Point mutations in a nanobody against a Xanthomonadaceae solute-binding protein

The target was the solute-binding protein family 3/N-terminal domain-containing protein from Xanthomonadaceae.

Target sequence: MFIRTWLALLLLSLAACNGYPRDTEGSSERARETMRVGVSHDPPFVELRAGHDPTGSEIELVQAFARDRGYTVEWIADGHDELMTALLDYRLHMVVGGHTDDSPWKDVGWSRDFVLRDPDGTLARRRFALPPGENAWQLTLDRYLHTRERMLR

Starting nanobody, numbered sequentially rather than by an antibody scheme: EVQLVESGGGLVQPGGSLRLSCAASGFTFNVYAMSWVRQAPGKGLEWIGRISLVGRTYYNPSLKSLVTISRDNSKNTLYLQMNSLRAEDTATYYCARVGTGLGPGDIGGLGYWGQGTTVTVSS

Folding the sequences together gives this model.
């Protein structure tokens, strides 16, 4: 508690060192109260519905993760490019939906892949986008995804 | 509580200009896309445009030449600049926070609304 303000200034000079294990922006601490999740319409995984919270298998996974960690989720809808830009600016904890295998977003902290079932029974490998350099935040999510995968067998 | 308060409406002559403001409170303004909509007397809602959380704007093609949407995140304020106003632009103008429902361009629809400000374009 007592050192947090002073360490933040020291660590900002190192934020450009990609791949180094550090939490330069403190995303895990902000998520304890409210997790801001950008959502792109991407059915059946992310379905935006008039007058309702989003639904879909990726939304259910985010909600399960939030319940496990005690987070409140705030859903933020915008264009995919706008959400990814805001993620890189550390205004969002995660972006869900709309990702491609060959994403042009090179500096994003991608979660480990996870498997979901399409309505036709086909398995789809999906991932979430995270802010770059938030290693504790990424590890928190990746451990949850790993445990889930083992429980599903 | 989420509050959106529109202001700047009134009587304006044809060909005139007007800037509407929307003061936002009760939420983190800078992470939400925001929209303007209007409703002419006896008509349905007409979408004017949206400004993203990063400041990019998207407009109803029929209104694009007449309006400009901007935001000032430091003041939690959304703006609508209207030019070359016509009698058909007489309406109640609402700001809205973009919600998670479907809306124009498959981006979230309208979530929370203000009470509106009335613009009357008349000689």
């Amino acid at each position: 508690m007592f050192i947090r303000t002073w360490l933040a200034l020291l660590l900002l000079s190192l934020a450009a060192c990609n791949g180094y294990p550090r939490d330069t922006e403190g995303s895990s601490e902000r998520a304890r109260e409210t997790m801001r999740v950008g959502v792109s319409h991407d059915p059946p995984f992310v379905e935006l519905r008039a007058g309702h919270d989003p639904t879909g298998s990726e939304i259910e996974l985010v909600q399960a993760f939030a319940r496990d960690r005690g987070y409140t989720v705030e859903w933020i809808a915008d264009g995919h490019d706008e959400l990814m830009t805001a993620l890189l600016d550390y205004r969002l904890h995660m972006v869900v939906g709309g990702h491609t295998d060959d994403s042009p977003w090179k500096d994003v902290g991608w979660s480990r892949d996870f498997v979901l079932r399409d309505p036709d029974g086909t398995l789809a490998r999906r991932r979430f986008a995270l802010p770059p350099g938030e290693n504790a935040w990424q590890l928190t999510l990746d451990r949850y995804l790993h445990t889930r995968e083992r429980m599903l067998r | 509580e989420v509050q959106l308060v529109e202001s700047g409406g009134g009587l304006v002559q044809p060909g005139g200009s007007l800037r509407l403001s929307c003061a936002a409170s009760g939420f983190t303004f800078n992470v939400y896309a925001m929209s303007w909509v209007r409703q002419a007397p006896g008509k349905g809602l007409e979408w004017i445009g949206r400004i993203s959380l990063v400041g990019r704007t998207y407009y109803n093609p029929s209104l694009k030449s007449l309006v400009t949407i901007s935001r000032d995140n430091s003041k939690n304020t959304l703006y609508l600049q209207m030019n070359s106003l016509r009698a058909e632009d007489t309406a109640t103008y609402y700001c809205a926070r973009v919600g998670t429902g479907l809306g124009p361009g498959d981006i979230g629809g309208l979530g929370y609304w203000g009470q509106g400000t009335t613009v009357t374009v008349s000689s």

All structures and outcomes here were computed predictions, and none was tested by experiment.

The first mutant changed Y to P at position 32, in CDR1. Of the two, parent and mutant, the parent was predicted to be the better binder by far. Y32 had hydrogen-bonded to target E74 and rested against E74 and I76, whereas the mutant could not be placed reliably. Proline lacks the hydroxyl and aromatic ring, and may also have distorted the loop.

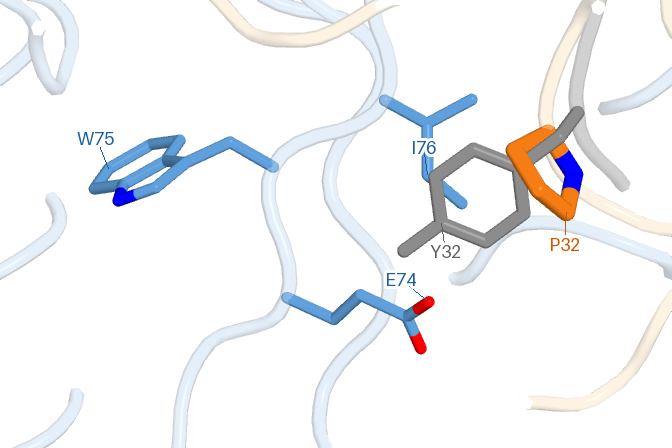
Y to P at position 32, with the old side chain gray, the new one orange and target E74, W75 and I76 blue. Each close-up shows one of several predicted models, with close polar atoms joined by dashes; some don't hold up in repeat predictions, and the text doesn't count them.

Changing T to S at position 100, in CDR3, greatly weakened predicted affinity. T100 had hydrogen-bonded to the backbone of target H52 and lain against P54 and W75. Serine kept the hydroxyl but gave no dependable binding mode, suggesting that threonine's methyl group helped with packing or loop shape.

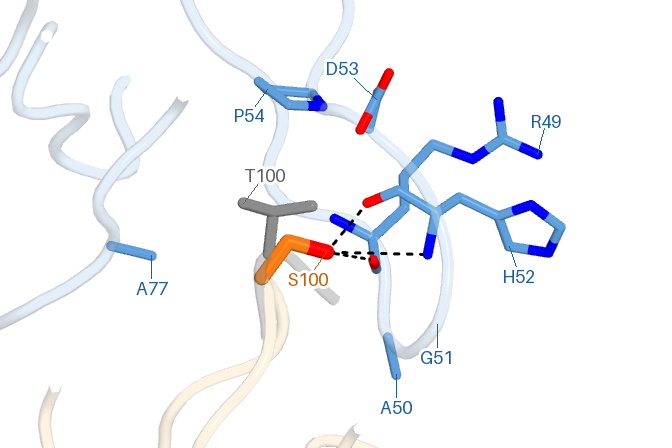
T to S at position 100, near target H52 and P54.

With L to V at position 102, in CDR3, the complex was expected to be far less stable. L102 had made a hydrophobic contact with target L48, and the mutant's placement was uncertain. The shorter valine may have been unable to reach that partner.

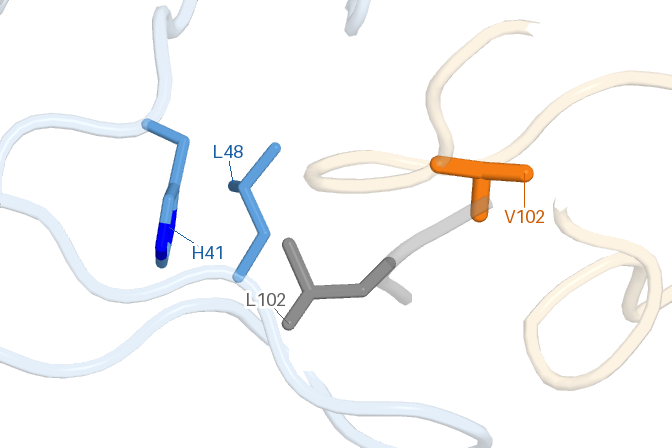
L to V at position 102, overlaid on the parent's pose beside target H41 and L48.

When V to Y at position 54 was introduced into CDR2, predicted binding declined sharply. V54 had sat against E82 and T85 on a target helix, but no convincing complex emerged with tyrosine. Its ring was probably too large for the site.

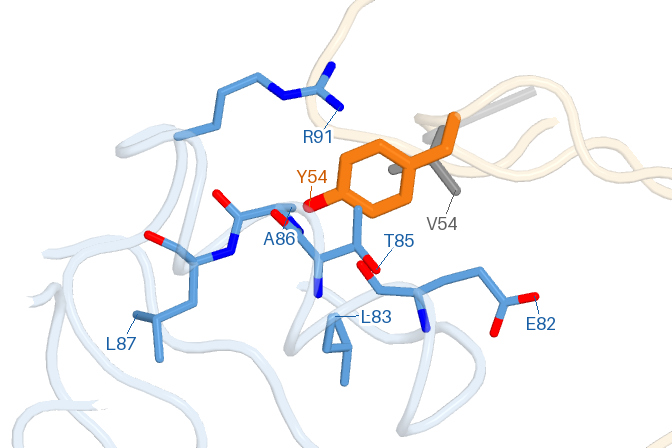
V to Y at position 54, overlaid on the parent's pose beside target E82, T85 and A86.

With I to H at position 107, in CDR3, modelled binding went down steeply. I107 had no consistent contact with the target, so the contacts did not explain why the mutant lacked a reliable pose. An effect on loop conformation was one possibility.

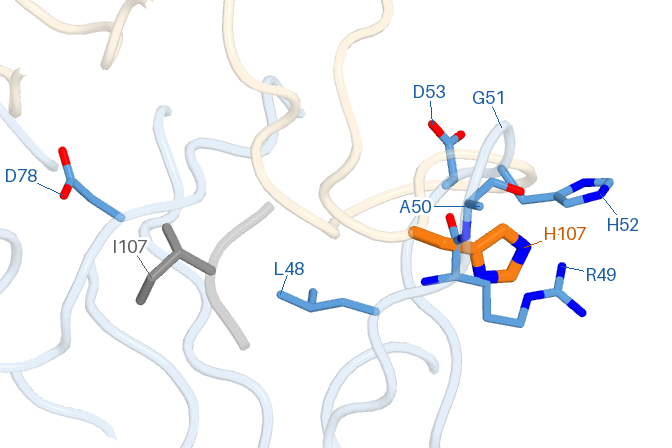
I to H at position 107, overlaid on the parent's pose with target L48 through D53.

Between the parent and the mutant with G to N at position 101, the predictions strongly favored the parent. This CDR3 glycine had only grazed the target loop from L48 to H52, and asparagine left the binding mode unresolved. Its polar side chain may have fitted poorly in that arrangement of the loops.

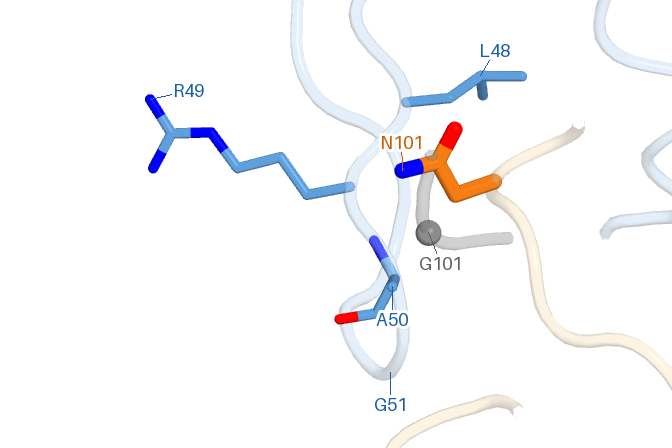
G to N at position 101, near target L48 through G51.

Changing G to D at position 99, in CDR3, improved predicted affinity. Like glycine, aspartate only brushed target A77. Elsewhere, binder V54 gained contact with target A86, while binder T100 lost its hydrogen bond to target H52 and its contacts with P54 and W75. The benefit was probably indirect, perhaps through a repositioned CDR3. This mutant became the parent.

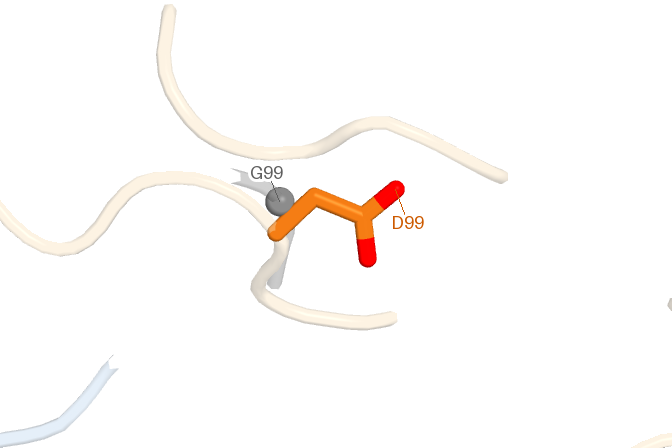
G to D at position 99, with no target residue close enough to show.

With S to N at position 52, in CDR2, the complex was predicted to be much less stable. Serine had rested against target E82, and asparagine formed a hydrogen bond to it. However, the hydrogen bonds from binder Y58 to target E82 and from the binder's L53 backbone to target D78 disappeared, as did V54's contact with target A86. The larger residue apparently made its bond at its neighbors' expense.

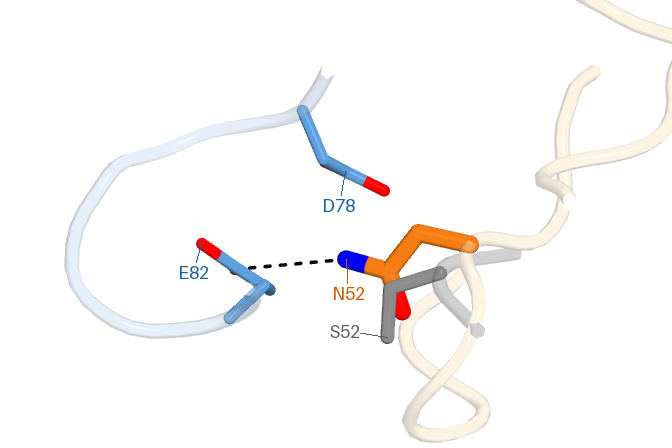
S to N at position 52, near target D78 and E82.

When L to Y at position 53 entered the parent, modelled binding fell severely. This CDR2 leucine had nestled against target D78, E82 and A86, with backbone hydrogen bonds to D78 and R91. The mutant had no trustworthy pose, plausibly because the bulkier ring pushed that backbone out of reach.

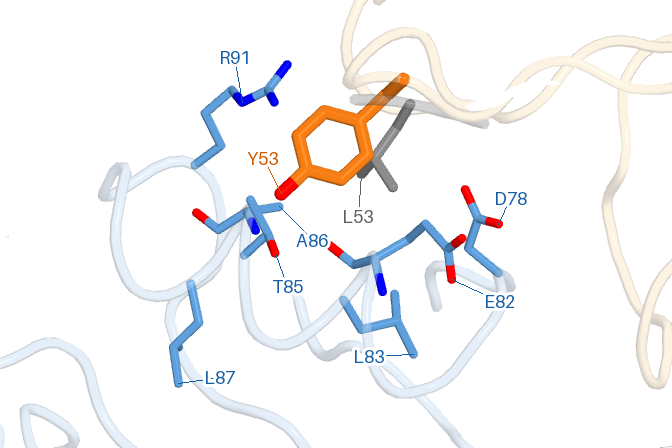
L to Y at position 53, overlaid on the parent's pose among target D78, E82, A86 and R91.

Predicted binding went far down with V to K at position 54. Valine had by now contacted target E82, T85 and A86, and the lysine mutant could not be positioned with confidence despite the nearby acid. Together with the tyrosine result, this suggested a preference for a compact, nonpolar side chain.

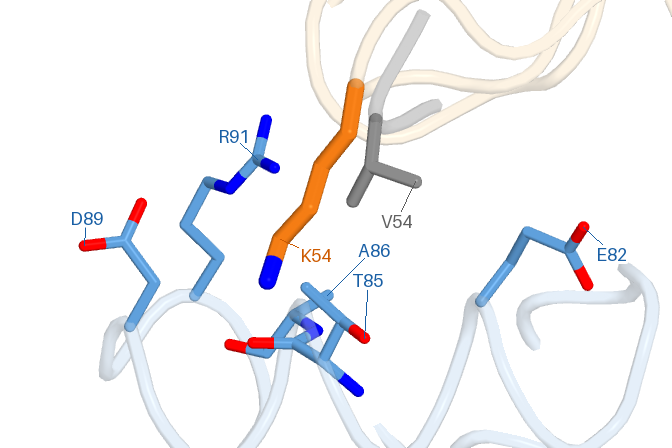
V to K at position 54, overlaid on the parent's pose beside target E82, T85, A86 and D89.

Of the parent and the mutant with N to D at position 30, the better predicted binder was the mutant. This CDR1 position kept its backbone hydrogen bond to target R91, while binder T28 lost its packing against target R36. A negative charge near the arginine may have helped, although no new salt bridge appeared. The mutation was carried forward.

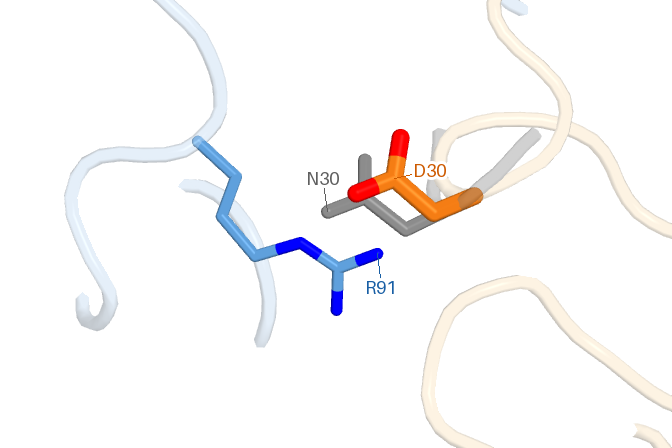
N to D at position 30, near target R91.

Changing G to M at position 101 strengthened computed affinity. In this parent, glycine had skimmed target A77, D78 and G79, and methionine settled against A77 and D78. Binder Y32 and L102 also gained packing against target E74 and L48, respectively, while binder T100 and L102 lost it against target R49 and H41. The flexible, nonpolar chain probably filled available space. Asparagine had been tried when this position faced a different target loop, so the two were not directly comparable. Methionine was retained.

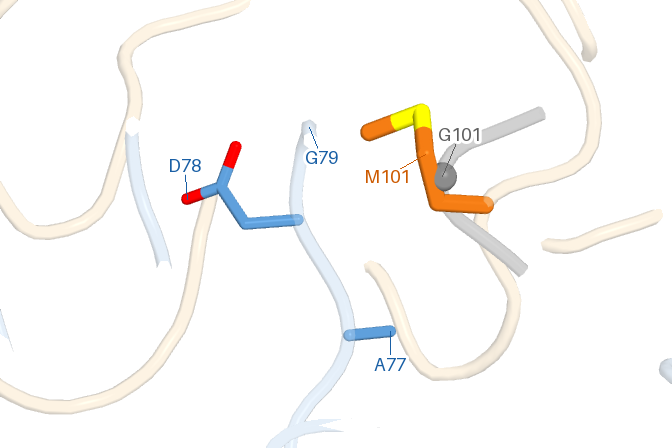
G to M at position 101, near target A77, D78 and G79.

Once the binder acquired L to N at position 102, the complex was expected to be less stable. Leucine's packing against target L48 gave way to glancing contacts with L48 and A50, and a renewed contact between binder T100 and target R49 evidently did not compensate. As with valine, the result suggested that L48 needed a hydrophobic partner with enough reach.

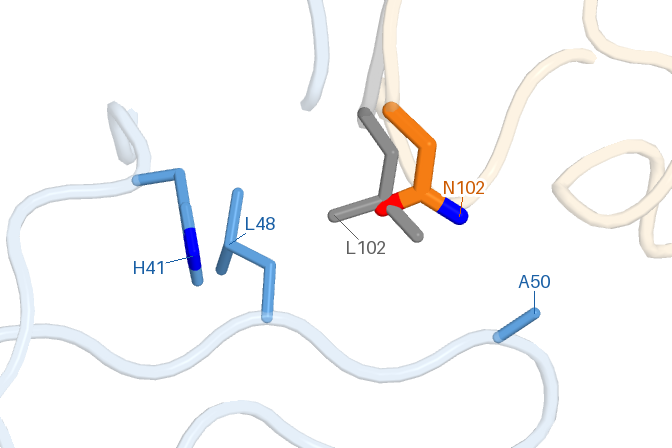
L to N at position 102, near target H41, L48 and A50.

When Y to F at position 58 was introduced into CDR2, predicted binding held about steady. The ring stayed against target E82 without its hydrogen bond, and binder T100 lost contact with target L48. The hydroxyl thus seemed dispensable, and the parent was kept.

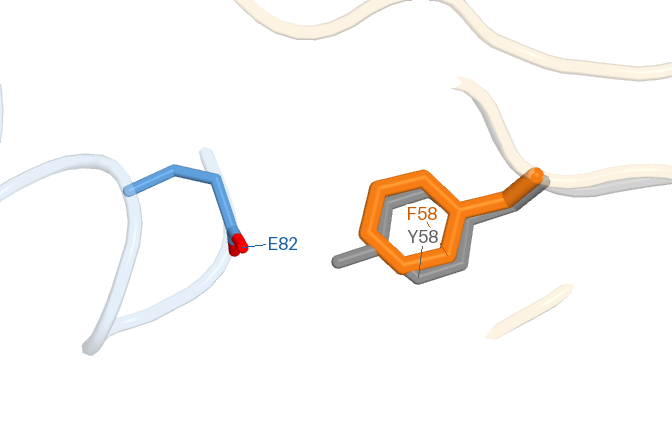
Y to F at position 58, near target E82.

With V to L at position 31, in CDR1, modelled binding stayed roughly where it was. Both residues lay against target R36 and I76, so the extra length found no new partner. Binder T28 lost its hydrogen bond to target R36, and binder M101 its contact with target A77, at little apparent net cost. Valine remained.

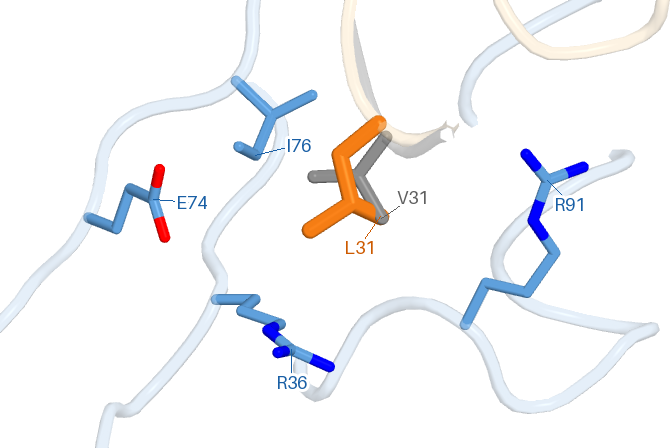
V to L at position 31, near target R36 and I76.

Between the parent and the mutant with R to S at position 56, neither was clearly the better predicted binder. The CDR2 arginine had formed a salt bridge with target E82, which serine scarcely reached. Surface salt bridges often add little because water competes for both charges, and that may have applied here. The parent stayed unchanged.

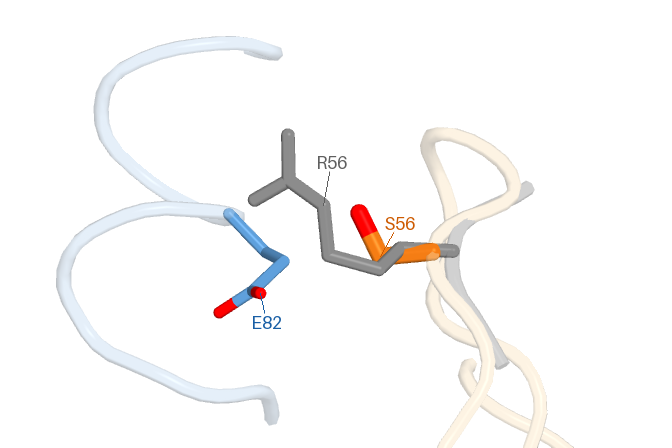
R to S at position 56, near target E82.

Changing G to D at position 109, in CDR3, weakened predicted affinity. Glycine had lightly touched target A50, while aspartate found no lasting partner. Binder Y58, T100 and M101 lost packing against target E82, A50 and A77, respectively, although binder L102 gained contact with target H41. Replacing the flexible glycine may have shifted the loop, and the mutation was dropped.

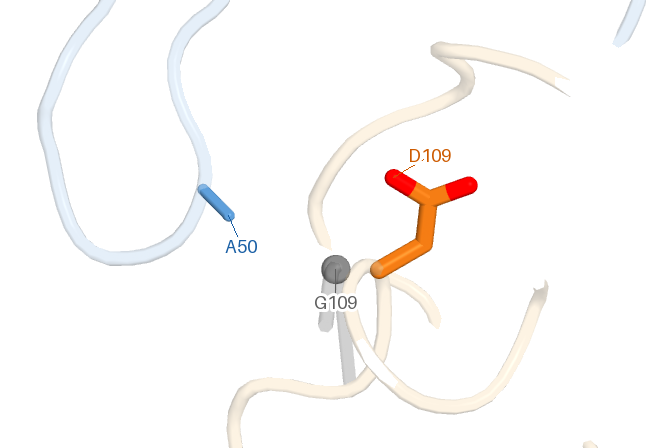
G to D at position 109, near target A50.

The best design combined G to D at position 99, N to D at position 30 and G to M at position 101. It was predicted to bind far better than the starting nanobody, with a confidently modelled interface.

Final sequence: EVQLVESGGGLVQPGGSLRLSCAASGFTFDVYAMSWVRQAPGKGLEWIGRISLVGRTYYNPSLKSLVTISRDNSKNTLYLQMNSLRAEDTATYYCARVDTMLGPGDIGGLGYWGQGTTVTVSS

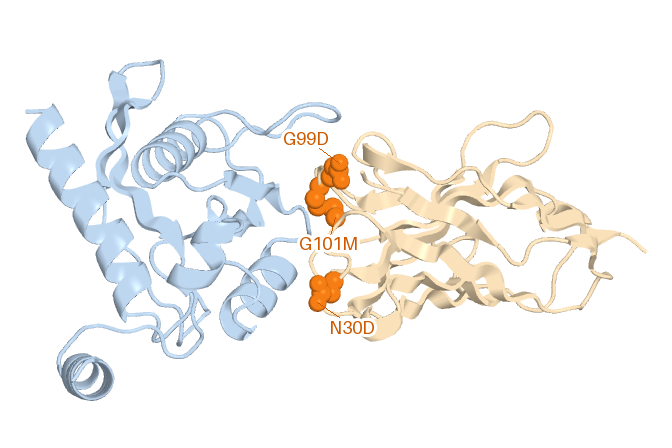
The final complex, with the target pale blue, the binder pale orange and the mutated side chains as orange spheres.

Overall, the predictions favored a closely fitted CDR2 against target D78 and the helix bearing E82, T85 and A86: a small serine at 52, leucine at 53 with its backbone hydrogen bonds, and compact valine at 54. In CDR1 they favored aspartate at 30 near target R91, valine or leucine at 31, and tyrosine at 32 against target E74 and I76. In CDR3 they favored aspartate at 99, threonine at 100, methionine at 101 against target A77 and D78, and leucine at 102 against target L48.

The binder's Y58 hydroxyl and R56 salt bridge were each dispensable, though they were never removed together. The predictions argued against larger residues at 52 through 54, proline at 32, a shorter or polar residue at 102, and, in the starting design, asparagine at 101. They also disfavored histidine at 107 and aspartate at 109, even though those positions made little direct contact with the target.